# Shaping a minibinder against a Parafilimonas adenylyltransferase

The target is a probable nicotinate-nucleotide adenylyltransferase from Parafilimonas, possibly a single domain of the protein.

Target sequence: MNIGLFFGSFNPIHTGHLIIASTALNNLPLSQVWFVVSPQNPLKKNQSLLAADKRLLLVQKATEDDSRFLVSDAEFNLPIPSYTIDTLNYFEKQYSEDTFYLIMGSDSFLQLPQWKSYKELSEKNIIVYQRPDYIIPETTLAANITLLKSPLLNISATSIRDLIKDGKNIKYLVPEKVQQLIEQGNLYK

The starting binder, 66 residues long: SKEELARRMSKVFVAILLVLYRMLRESSDPEERRLIRRLIREVKEAQAEFMERVAPGLYLEGDDDF

The site includes a helical stretch of the target around L110, P113 and Q114, a neighboring loop from Y134 to E138, and a pocket lined by F6, H14, H17, I20 and Y129. The binder brings two helices and a long C-terminal tail to it.

All structures and outcomes here are predictions, with no affinity measurements behind them. Each mutant is built on, and compared with, the best design so far, called the template.

## Y21V and G62S

In the binder's first helix, Y21 lies against target L110, I136, P137 and T140, while tail residue G62 only grazes target N41. With both swaps, the complex is predicted to be much less stable.

V21 reaches only P137, and binder V14 and L17 lose their hold on L110. New hydrogen bonds, from S62 to target S108 and binder D65 to target T158, do not compensate. Lost hydrophobic packing is the likely cause, though the swaps cannot be separated.

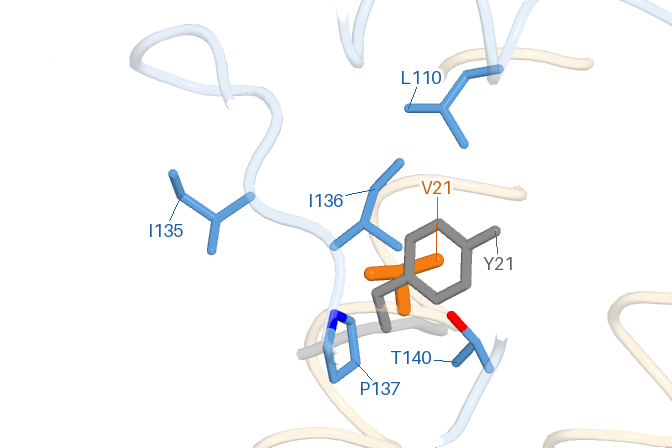
Y21V near target L110, I136, P137 and T140, with the old side chain gray, the new one orange and target residues blue. Dashes in these pictures mark polar contacts in a single prediction; only those that persist from model to model count as bonds in the text.

## L17A and K44E

Binder L17 rests on target L110, and binder K44, in the second helix, on target P113. Compared with the template, this pair is predicted to preserve affinity.

A17 hardly reaches L110, while E44 keeps P113 and hydrogen-bonds to target Y118. Binder D63 loses its salt bridge to the target's own K44. Gains and losses may cancel, or these contacts may matter little. The template stays.

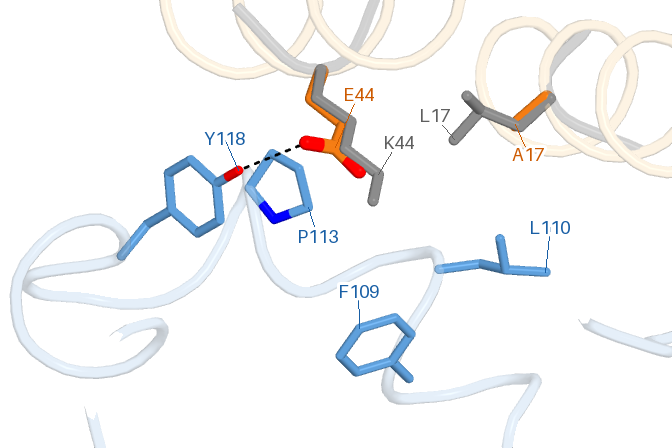
K44E and L17A beside target F109, L110, P113 and Y118.

## L18Y

Binder L18, in the first helix, contacts target L110 and Y134. The predicted effect of tyrosine here is strongly negative.

The mutant has no reliably modelled placement on the target, so there are no new contacts to read. Plausibly, a space that suits leucine cannot take a longer, rigid ring with a polar tip.

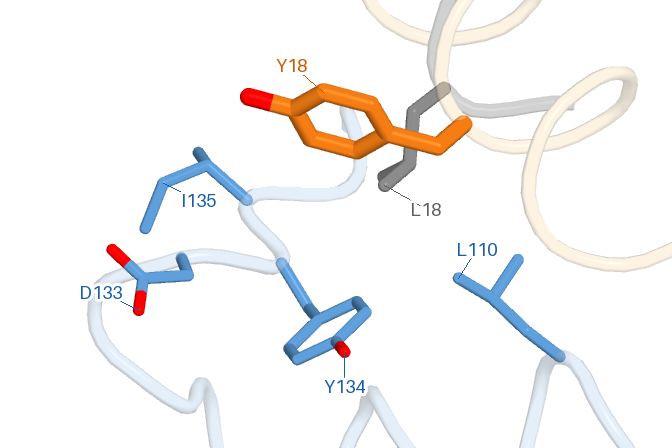
L18Y beside target L110, D133, Y134 and I135.

## V14D and Y59K

Binder V14 also sits against target L110 and Y134, and tail residue Y59 against target Y83, W115 and K116. In the model, these swaps seem to hurt binding badly.

Again, no trustworthy arrangement emerges. Aspartate would bring a charge into a hydrophobic patch, and lysine would replace a ring with a positive charge near K116. Either could be responsible.

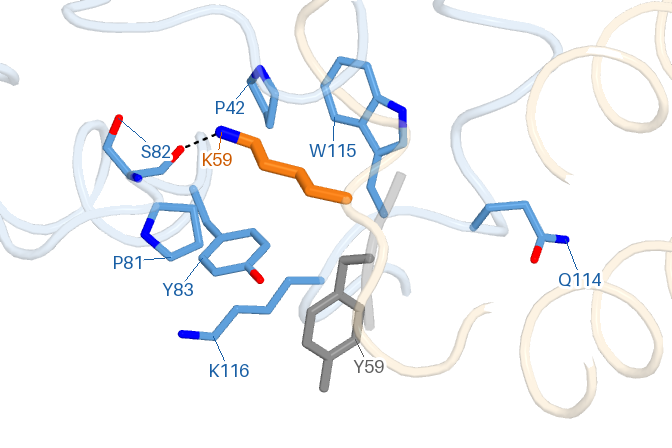
Y59K with nearby target residues, including Y83, W115 and K116.

## F66E

The binder's last residue, F66, fills the pocket formed by target F6, H14, G16, H17, I20, Y129, R131 and I155. Assuming the binder acquires F66E, the complex is expected to be less stable.

E66 keeps the backbone hydrogen bonds to H14 and H17 and bonds to target A157 and T158, but the pocket packing is gone. Polar bonds appear to be a poor substitute for a buried ring.

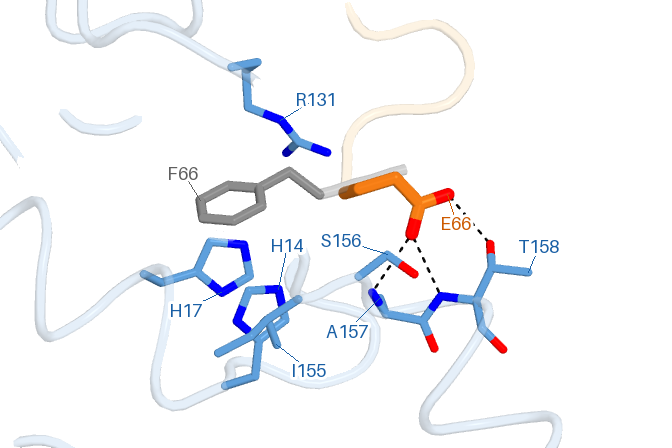
F66E near target H14, H17, R131, I155, A157 and T158.

## E61F and F66H

Binder E61 lies along target Y83 and W115 and hydrogen-bonds to T84 and the K116 backbone, while binder F66 occupies its pocket. Together, the swaps are predicted to reduce affinity.

F61 contacts target N41, P81, S82 and Y83 without those hydrogen bonds, and H66 engages only target R131. Both anchoring points of the tail are disturbed, so neither swap alone can be blamed.

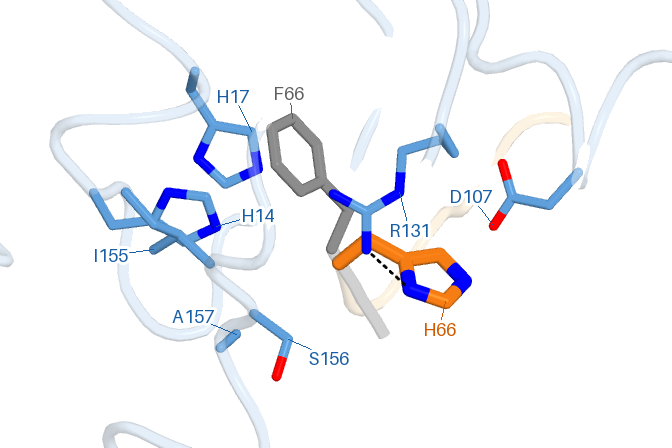
F66H near target H14, H17, R131 and I155.

## M23R and R25M

Both positions are in the binder's first helix, where M23 makes no lasting contact with the target and R25 just brushes target I135. The computed effect on binding is positive.

M25 settles against target P137, while R23 stays out of the interface. Binder R7 gains a hydrogen bond to the target L43 backbone, and the D63 salt bridge is lost. Methionine probably suits the nonpolar proline ring, but R23 may also contribute. This mutant becomes the template.

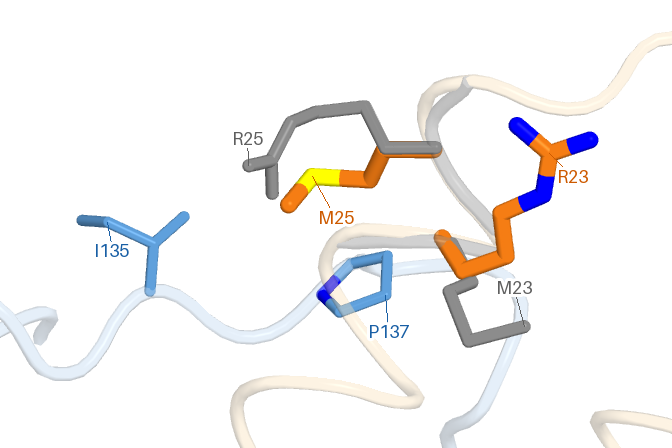
R25M and M23R, shown with target I135 and P137.

## R7Q

Binder R7, early in the first helix, touches target L43 and hydrogen-bonds to its backbone. The swap to glutamine seems binding-neutral in the model.

The shorter Q7 loses the bond and hardly meets L43, suggesting that this peripheral contact adds little. The template keeps R7.

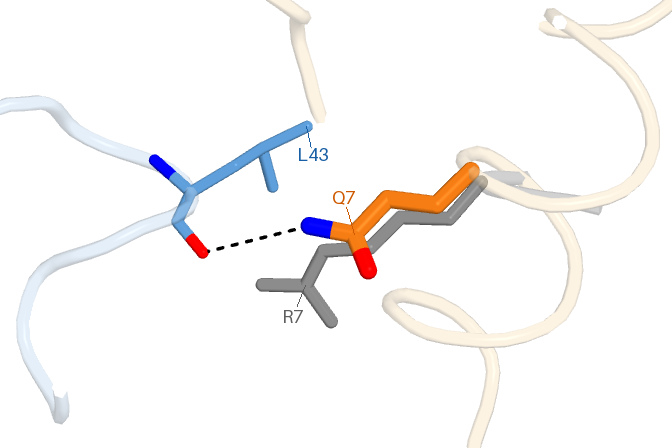
R7Q beside target L43.

## K44F

Binder K44 contacts only target P113. With phenylalanine in its place, the complex is predicted to be more stable.

F44 spreads across target F109, L110 and P113. Elsewhere, binder L24 reaches target E138, and binder R33 forms a salt bridge with it. The broad ring probably covers hydrophobic surface that lysine leaves unused. K44F joins M23R and R25M in the template.

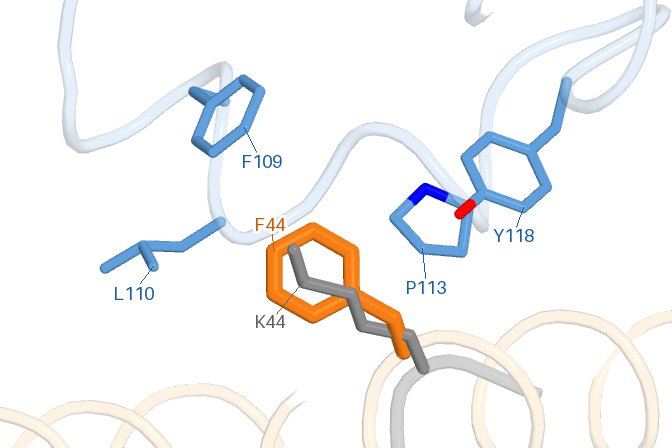
K44F beside target F109, L110, P113 and Y118.

## Y59H

Binder Y59 leans on target Y83, W115 and K116. Relative to the new template, histidine is predicted to maintain affinity.

H59 keeps Y83 and K116 but loses W115. A smaller ring apparently suffices, without offering a reason to change the template.

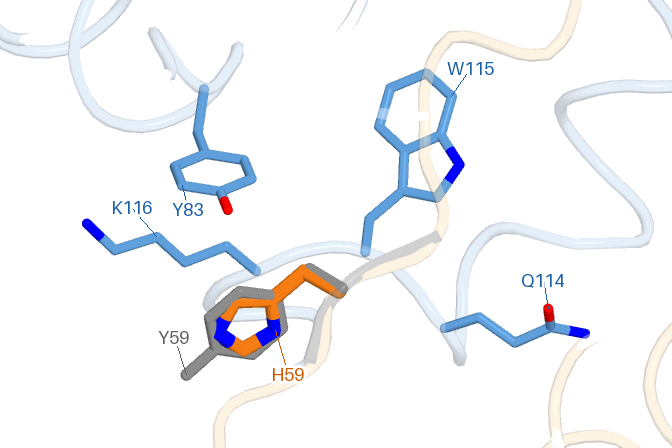
Y59H beside target Y83, Q114, W115 and K116.

## L17F and Y59L

These swaps alter binder L17, against target L110, and binder Y59, against target Y83, W115 and K116. Their modelled effect on binding is negative.

F17 still touches L110, but binder V14, L18 and Y21 all lose it. L59 keeps the same partners as histidine did. The bulkier F17 may push its neighbors off L110, although losing the ring at 59 could also matter.

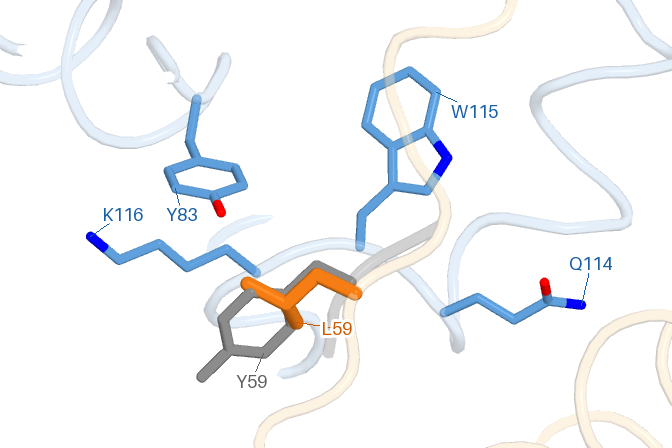
Y59L beside target Y83, Q114, W115 and K116.

## L17A and G62L

Binder L17 contacts target L110, while binder G62 only skims target Q111 and W115. By prediction, this pair seems to leave binding about where it was.

A17 largely lets go of L110, and L62 meets target L43 and Q111. Alanine at 17 has now been tolerated in two pairings, which suggests that leucine is dispensable there. Neither swap is kept.

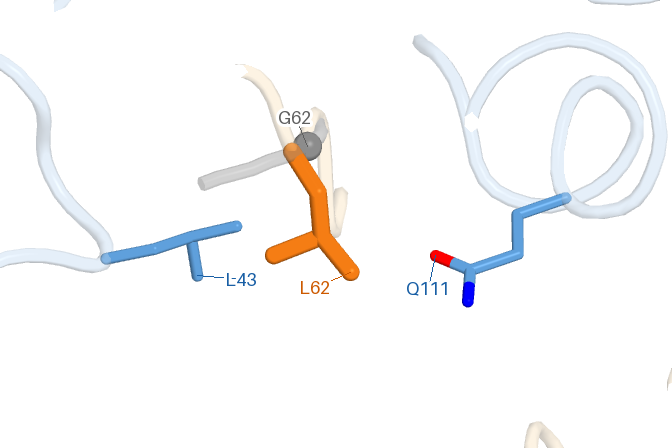
G62L beside target L43 and Q111.

## Y59W

Tryptophan replaces binder Y59 next to target Y83, W115 and K116. The complex is expected to be about as stable as before.

W59 touches the same residues, so its extra area seems to find nothing new to cover. Tyrosine stays.

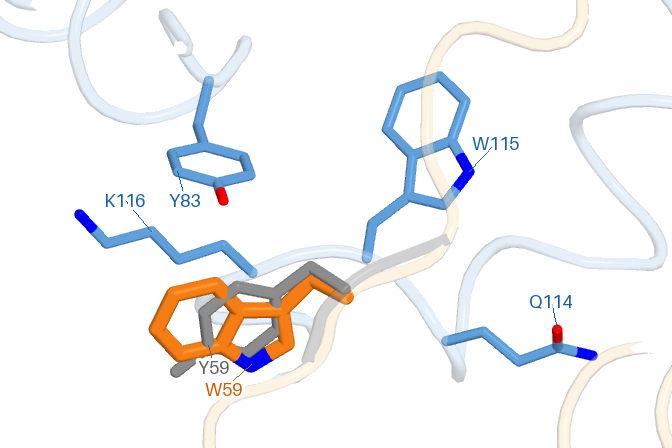
Y59W beside target Y83, Q114, W115 and K116.

## V14T

In the current template, binder V14 contacts target L110, Q111 and Y134. Threonine is predicted to preserve affinity.

T14 keeps Y134 and trades the L110 contact for a hydrogen bond to Q111. It has nearly the shape of valine and its hydroxyl finds a partner, which may explain the even exchange. The template is unchanged.

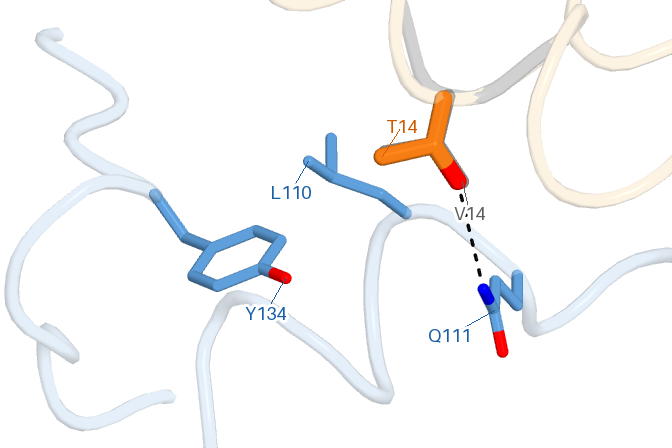
V14T beside target L110, Q111 and Y134.

## L60P and D65M

In the tail, binder L60 shares a backbone hydrogen bond with target Q114. Binder D65 does likewise with target A157 and also bonds to T158. The predicted effect of the two swaps is negative.

P60 still touches Q114, but the bond is gone, as might be expected of a residue with no backbone NH. M65 leaves A157 and T158 for target D107 and R131. Either disruption could loosen the tail.

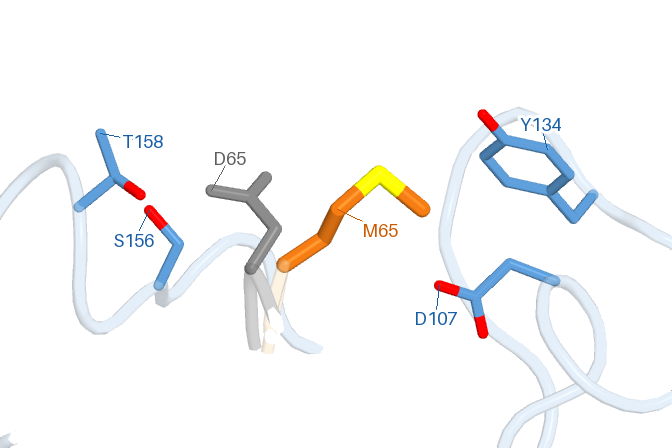
D65M near target D107, Y134, S156 and T158.

## F44I

Binder F44 covers target F109, L110 and P113. Isoleucine here seems to hurt binding in the model.

I44 makes only glancing contact with target P113 and Y118, and the binder's L24 and R33 contacts with target E138 disappear. Hydrophobicity alone appears insufficient, since this short, branched side chain lacks the ring's reach.

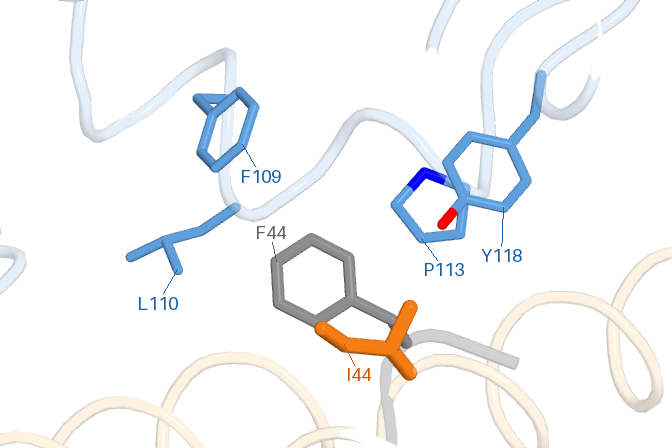
F44I beside target F109, L110, P113 and Y118.

## S10A and L24P

In the binder's first helix, S10 hydrogen-bonds to target Q114 and L24 touches target E138. Assuming both swaps are made, the predicted complex is less stable.

A10 has no hydroxyl to make the bond, P24 loses steady contact, and binder R33 no longer pairs with E138. Proline may also distort the helix, but the share of each swap is unknown.

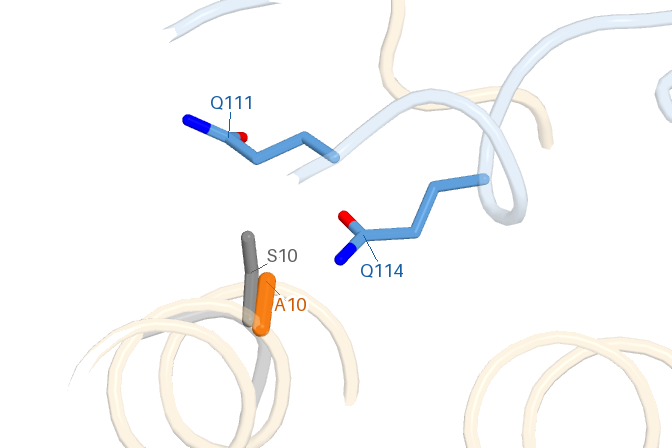
S10A beside target Q111 and Q114.

## The resulting design

The best design carries M23R, R25M and K44F. It is predicted to bind far better than the start, and its interface is modelled with confidence.

Final sequence: SKEELARRMSKVFVAILLVLYRRLMESSDPEERRLIRRLIREVFEAQAEFMERVAPGLYLEGDDDF

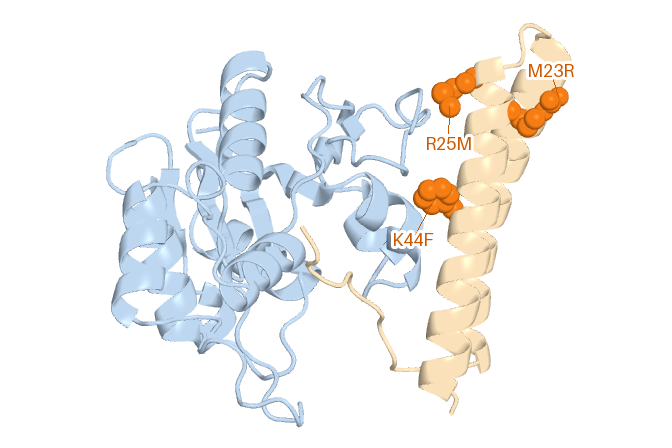
The whole final complex, with the target pale blue, the binder pale orange and the side chains that differ from the start as orange spheres.

## What this target wants

The predictions favor hydrophobic cover around target L110, supplied by binder V14, L18, Y21 and F44. Shape matters: phenylalanine at 44 outperforms both lysine and isoleucine, yet tyrosine at 18 is strongly disfavored. Position 14 accepts threonine, and 17 tolerates alanine. Methionine at 25, favored together with R23, extends the cover to target P137.

In the tail, the predictions favor phenylalanine at 66 for the target's pocket, and tyrosine, histidine or tryptophan at 59. Glutamate at 66 is disfavored. The hydrogen bonds of binder S10, L60, E61 and D65 seem worth keeping, though each of these residues was changed only alongside another.

On that same paired evidence, avoid shrinking Y21, enlarging L17, placing charges at 14 or 59, and putting proline at 24 or 60.